# Mutating a minibinder against a Lysobacter HPt domain

The target is an HPt domain-containing protein from Lysobacter.

Target sequence: MLVQVQGERFATMRRLFPDERTLVRVLGAFGDATRDDLRALGQAQERHDLHTLTEIAHKLKSACAQVDDADAARVLDLLEDAASMGSSPPLLASLVDDVLVRVGRLADDVDAFIASHESRGR

Starting binder: MTKEEIRLKLLLQILKLIAALNKHGFIDDDEADEAVSNATEIYEEGASVEELTWQVDFLQKVNRGVEKQ

Predicted structure:
């Protein structure tokens, strides 16, 4: 794998957008879209929409891999598999709750990164 | 399609997604030029299909976030 974790969580994104102000704006848009996906995931679970659950889990898994969040990616992989197989509602609810926590933390980490860089300009 | 053809197709998609950010005014011309250059460099270094694919996925998500605003 070309991307290597060297203590920097957003290394690939920094390489594409090395200017820090640009990186902050790109990460902001990424975080906003991620939170929208989490909202849609919760709604799909409420509707028992297995196709949408599978689709959103797949999209979130790819994004988590890009920020090297292996734990979140693993739970999303389990959710994608469980939804595609039509697993029981209690199992799906448990996996969705776990995803909301873990991916919500990822979104919070992005917000914290942005806040730390914006506070330097105040 | 060969791996090299897939890699080139992914690079071209990455470049289109960067251009879309520029077209929306999210990044300026200098930022777009730098991102294009950096994406091309990553490709020329031999980035795998997997690595290029998740660059596409990332940029698609960013563009979705921009377009909602």
């Amino acid at each position: 794998m070309l991307v290597q974790v060297q203590g920097e969580r957003f290394a690939t994104m920094r390489r594409l957008f090395p200017d820090e102000r640009t990186l902050v704006r790109v990460l902001g848009a990424f975080g906003d879209a991620t939170r929208d996906d989490l909202r849609a995931l919760g709604q799909a679970q409420e509707r028992h929409d297995l196709h949408t659950l599978t689709e959103i889990a797949h999209k979130l898994k790819s994004a988590c891999a890009q920020v090297d969040d292996a734990d979140a990616a693993r739970v999303l992989d389990l959710l994608e598999d469980a939804a595609s197989m039509g697993s029981s509602p209690p199992l799906l609810a448990s996996l969705v709750d776990d995803v909301l926590v873990r991916v919500g933390r990822l979104a919070d980490d992005v917000d914290a990164f942005i806040a730390s860089h914006e506070s330097r300009g105040r | 399609m060969t791996k090299e053809e897939i890699r080139l197709k992914l690079l071209l998609q990455i470049l289109k997604l960067i251009a879309a950010l520029n077209k929306h005014g999210f990044i300026d011309d200098d930022e777009a030029d730098e991102a294009v250059s950096n994406a091309t460099e990553i490709y020329e270094e031999g980035a795998s299909v997997e690595e290029l694919t998740w660059q596409v996925d990332f940029l698609q998500k960013v563009n979705r976030g921009v377009e909602k605003q």

Nothing here was measured: every structure and outcome is a computed prediction.

## 1. What do Asp57Ala and Gly65His do together?

In the binder's third helix, Asp57 hydrogen-bonds to target Ser62, while Gly65 only grazes target Ala29 and Ala33.

Result: The pair is predicted to boost binding and becomes the baseline. Ala57 still touches Ser62, and His65 lies against target Ala29, Asp32 and Ala33. Histidine may fill space that glycine left empty, but neither mutation can be credited alone.

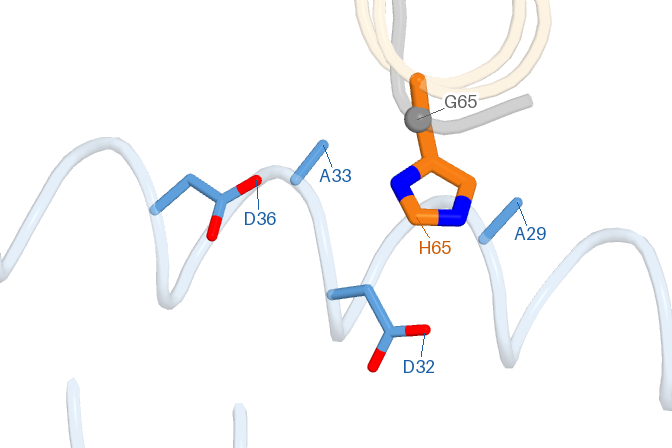
Gly65His beside target Ala29, Asp32, Ala33 and Asp36, with the old side chain gray, the new one orange and target residues blue. Each close-up shows one of several predicted models, with close polar atoms joined by dashes; a bond that most other predictions lack is treated as absent in the text.

## 2. How does Glu50Phe fare?

Binder Glu50, in helix 3, hydrogen-bonds through its backbone to target Gln66.

Result: The swap is predicted to be harmless but no help, so Glu50 stays. The ring rests on target Ala65 and Gln66, perhaps just offsetting the lost hydrogen bond.

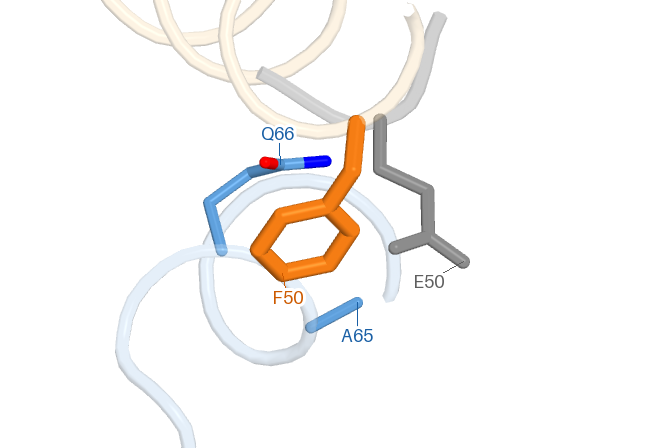
Glu50Phe with target Ala65 and Gln66.

## 3. What happens with Ala57Trp?

The binder's newly placed Ala57 sits against target Ser62.

Result: The calculation has no preference, and the baseline keeps alanine. Tryptophan reaches target Phe30 and Ala63, while binder Glu41 loses a salt bridge to target Arg15. There seems to be room here, but no net reward for filling it.

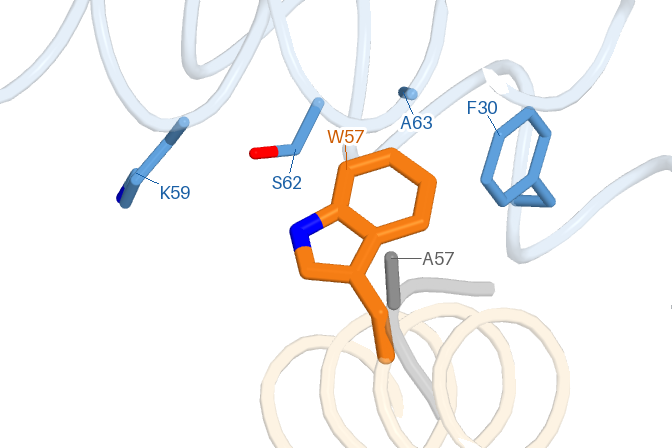
Ala57Trp near target Phe30, Ser62 and Ala63.

## 4. What does the hydroxyl of Phe58Tyr change?

Binder Phe58, in helix 3, nestles among target Met13, Val26, Leu27 and Phe30.

Result: This candidate is far less likely to bind, by the model, and is dropped. It has no reliable placement on the target. A likely reason is that the greasy pocket offers a hydroxyl neither space nor a hydrogen-bond partner.

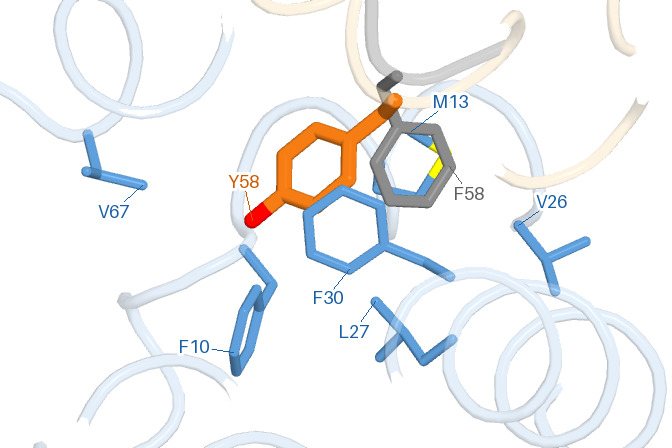
Phe58Tyr among target Met13, Val26, Leu27 and Phe30.

## 5. How does the loop respond to Phe26Trp?

Phe26, in a binder loop, leans on target Arg25 and Val26, and its backbone hydrogen-bonds to Arg25.

Result: The calculation disfavors tryptophan, so Phe26 remains. The hydrogen bond survives, but the ring trades its packing partners for target Ala29. The larger ring probably fits this surface less closely.

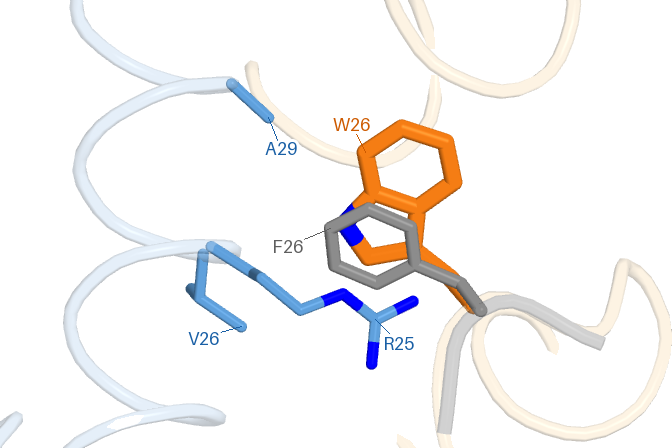
Phe26Trp with target Arg25, Val26 and Ala29.

## 6. What comes of Trp54Asp?

Binder Trp54, in helix 3, spreads over target Thr12, Met13, Gln66 and Val67 and hydrogen-bonds to the backbone of target Ala63 and Gln66.

Result: Aspartate is predicted to stabilize the complex and joins the baseline. It touches only target Ser62 and Gln66, but binder Phe58 now reaches target Val67, and binder Asn38 and Leu59 engage target Leu16. Despite its contacts, tryptophan may have kept its neighbors from settling in.

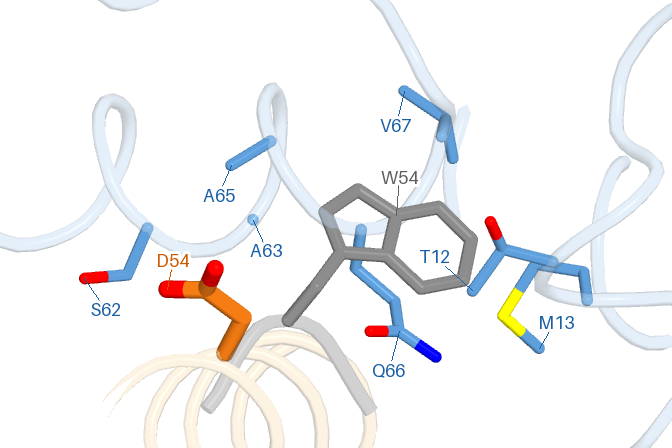
Trp54Asp near target Met13, Ser62, Gln66 and Val67.

## 7. What is the effect of Ile18Val?

Ile18, in the binder's first helix, only brushes target Leu16.

Result: The mutation is predicted to diminish binding and is set aside. Valine makes no lasting target contact. So small an interface change explains little; isoleucine may instead support the binder's own core.

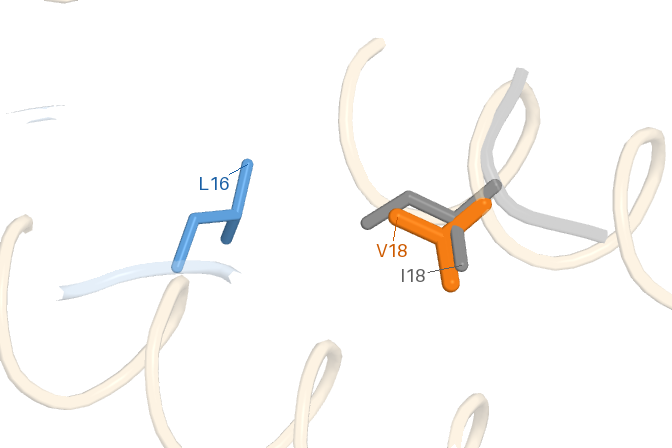
Ile18Val near target Leu16.

## 8. And Ile18Gly?

This candidate removes the same binder side chain altogether, along with its light touch on target Leu16.

Result: Glycine is predicted to be very harmful, so Ile18 stays. Binder Phe26 loses target Ala29, and binder Ala35 loses target Phe17. These indirect losses fit a structural role, since glycine can both leave a cavity and loosen a helix.

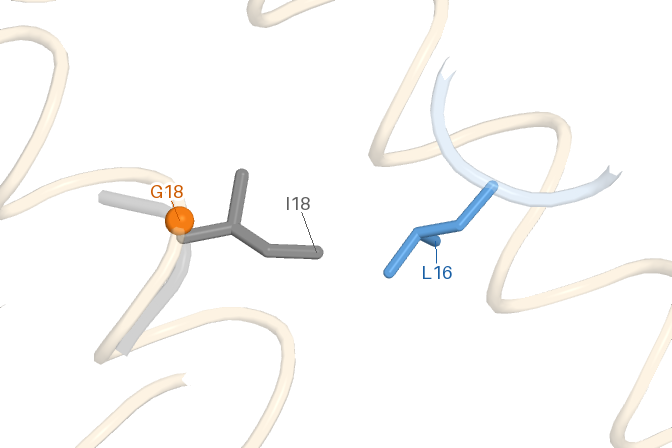
Ile18Gly near target Leu16.

## 9. Where does Lys61Ile lead?

Binder Lys61, in helix 3, lies along target Phe30, Ala33 and Thr34 and forms a salt bridge with target Asp37.

Result: The calculation strongly favors isoleucine, making this the new baseline. Ile61 presses against target Phe30 and Lys59, binder Phe58 gains target Ala63, and binder Arg64 pairs with Asp37, though some helix 2 contacts fade. A nonpolar side chain probably suits Phe30 better, and removes a positive charge near target Lys59.

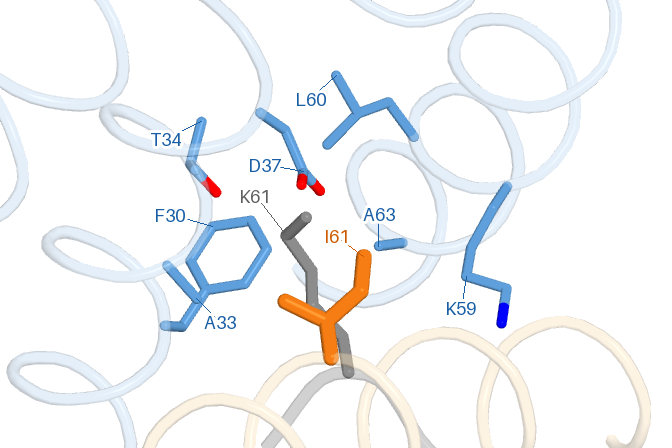
Lys61Ile with target Phe30, Asp37 and Lys59.

## 10. How does the pocket take Phe58Val?

Binder Phe58 now contacts target Met13, Val26, Phe30, Ala63, Gln66 and Val67.

Result: Valine is predicted to destabilize the complex severely and is not kept. It loses Val26, Ala63 and Val67. Together with the tyrosine candidate, this suggests that the pocket needs both a ring's bulk and a wholly nonpolar tip.

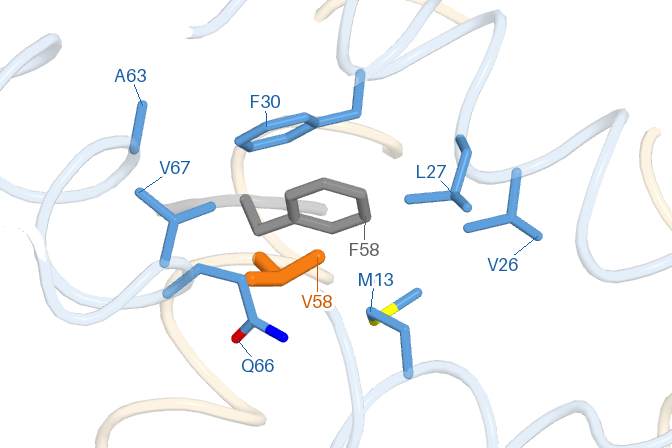
Phe58Val among target Met13, Val26, Phe30 and Val67.

## 11. What follows from Leu59Ala?

Next door in helix 3, binder Leu59 rests on target Phe17.

Result: By the model, alanine makes the design much less likely to bind, and Leu59 is retained. Ala59 has no steady hold on the target, presumably because a methyl group cannot reach the ring.

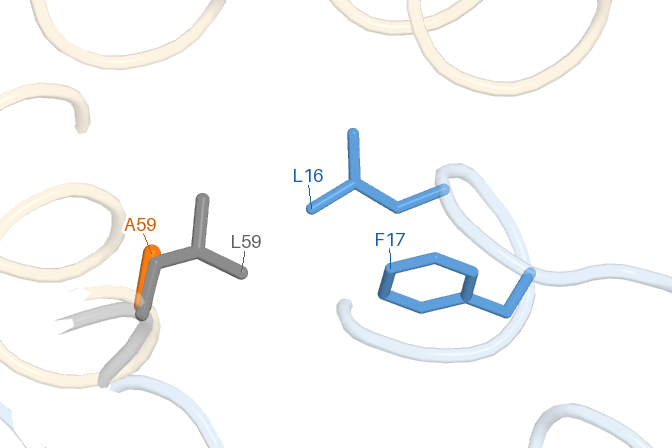
Leu59Ala with target Leu16 and Phe17.

## 12. Does Arg64Lys make a difference?

Binder Arg64, in helix 3, forms a salt bridge with target Asp37.

Result: Predicted binding is essentially unchanged, as is the baseline. Lysine loses the bridge and sits near the like charge of target Lys59, which suggests that this ion pair contributes little.

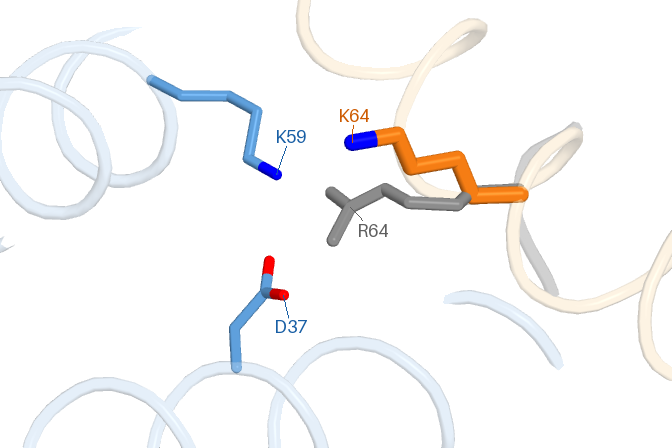
Arg64Lys with target Asp37 and Lys59.

## 13. What does Ile42Asn do?

Binder Ile42, in helix 2, lies against target Arg15.

Result: Asparagine is strongly disfavored by the calculation and is discarded. It hardly meets Arg15, and binder Glu45 loses its salt bridge to that residue. A short, polar side chain may be a poor partner for arginine's hydrocarbon stem, and asparagine also tends to weaken helices.

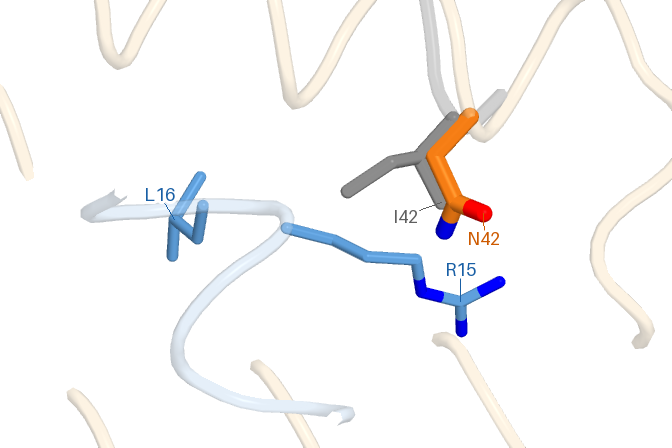
Ile42Asn with target Arg15 and Leu16.

## 14. What about reversing a charge with Glu45Lys?

Binder Glu45, late in helix 2, makes that salt bridge to target Arg15.

Result: The reversal is predicted to be neutral, and Glu45 stays. Lysine makes no persistent target contact, so the bridge looks dispensable, perhaps because water competes for it.

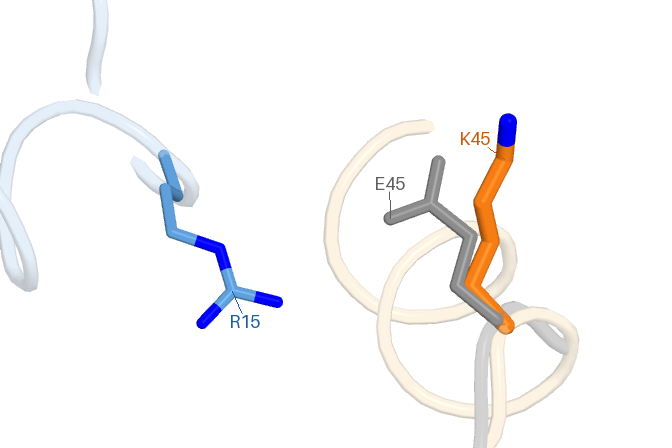
Glu45Lys near target Arg15.

## 15. How does Gln55Met play out?

Binder Gln55, in helix 3, touches target Gln66.

Result: Methionine is predicted to diminish binding sharply and is left behind. It contacts target Thr12 and Leu16 instead, while binder Phe58 loses target Ala63 and binder Ile61 loses target Lys59. The new packing may pull helix 3 out of its preferred seat.

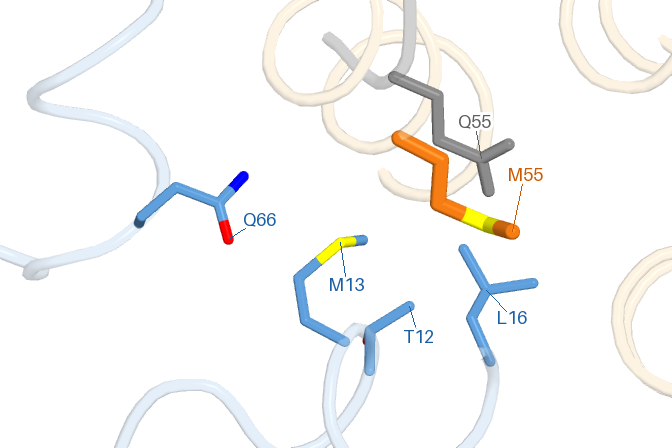
Gln55Met with target Thr12, Leu16 and Gln66.

## 16. What does Leu59Thr bring?

Here binder Leu59, the partner of target Phe17, becomes polar and beta-branched.

Result: The calculation heavily disfavors threonine, so leucine remains. Like alanine, it loses Phe17, reinforcing the idea that this position needs nonpolar reach.

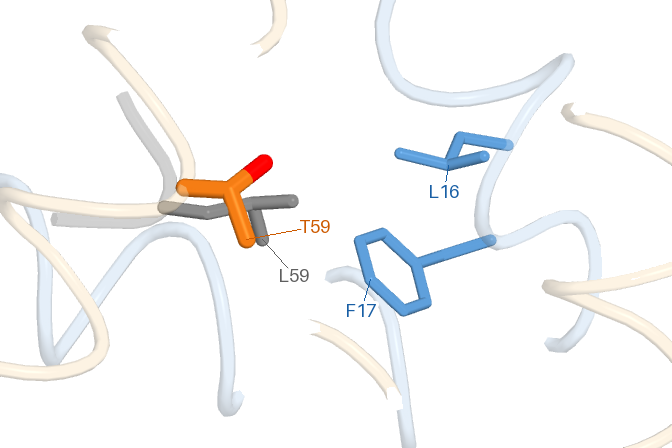
Leu59Thr with target Leu16 and Phe17.

## 17. Does Glu34Asp matter?

Binder Glu34, in helix 2, just skims target Pro18.

Result: The model finds this candidate about as likely to bind as the baseline, which stands. Aspartate loses the faint contact, which probably offered little.

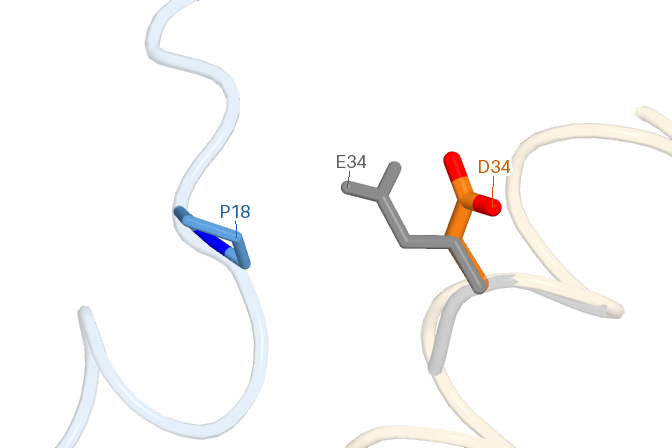
Glu34Asp near target Pro18.

## 18. How do Ile42Lys and Asp54Ser combine?

Binder Ile42 rests on target Arg15, and binder Asp54 on target Ser62 and Gln66.

Result: The pair makes no real predicted difference and is not carried forward. Lys42 only grazes target Thr12 and Arg15, while Ser54 hydrogen-bonds to Gln66 and the backbone of Ser62. Lysine's long, helix-friendly chain may serve better than asparagine, or serine may offset a loss; the effects cannot be separated.

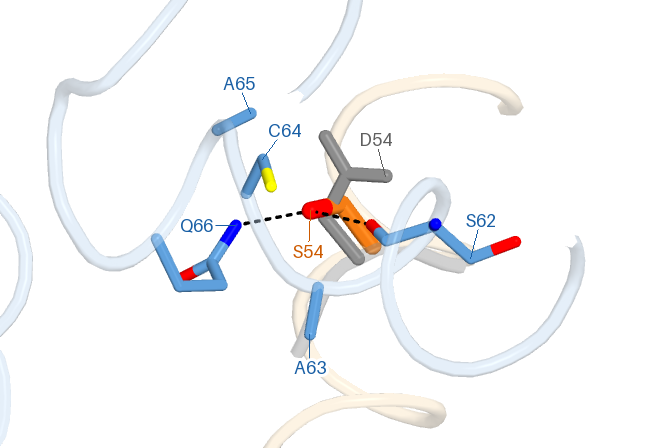
Asp54Ser with target Ser62, Ala63 and Gln66.

## 19. What happens with Glu45Pro?

Proline replaces binder Glu45, the helix 2 residue paired with target Arg15.

Result: A large destabilization of the complex is predicted, so Glu45 is kept. The salt bridge goes, and binder His65 loses target Ala33. Since lysine gave up the same bridge harmlessly, proline's distortion of the helix is the likelier cause.

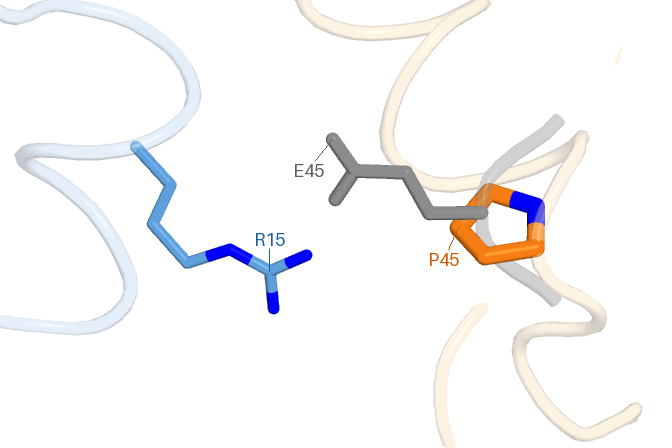
Glu45Pro near target Arg15.

## What this target wants

The best design is candidate 9, carrying Trp54Asp, Asp57Ala, Lys61Ile and Gly65His. By the model, it is far more likely to bind than the starting binder.

Final binder: MTKEEIRLKLLLQILKLIAALNKHGFIDDDEADEAVSNATEIYEEGASVEELTDQVAFLQIVNRHVEKQ

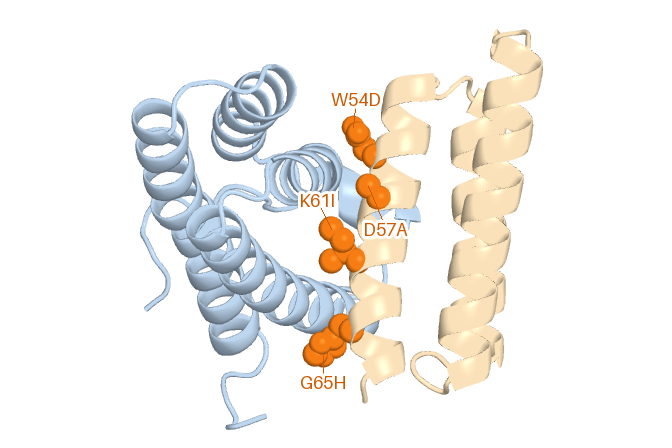
The final complex, with the target pale blue, the binder pale orange and side chains that differ from the start as orange spheres.

The predictions favor a nonpolar center on binder helix 3: Phe58 in the pocket around target Met13, Val26, Phe30 and Val67, Leu59 on target Phe17, and Ile61 against target Phe30. Around it, they prefer a small polar residue to tryptophan at binder position 54, and glutamine to methionine at 55. Binder His65, covering target Ala29 and Ala33, is favored in combination with Ala57.

Elsewhere on the binder, they favor Phe26 against target Arg25 and Val26, Ile42 on target Arg15, and Ile18 as a probable support for the fold. Binder positions 34, 50 and 57 tolerate the changes tried, and the salt bridges from Glu45 and Arg64 appear optional.

The calculation argues against shrinking binder residue 18, 58 or 59, adding a hydroxyl at 58, enlarging the ring at 26, or placing asparagine at 42 or proline at 45.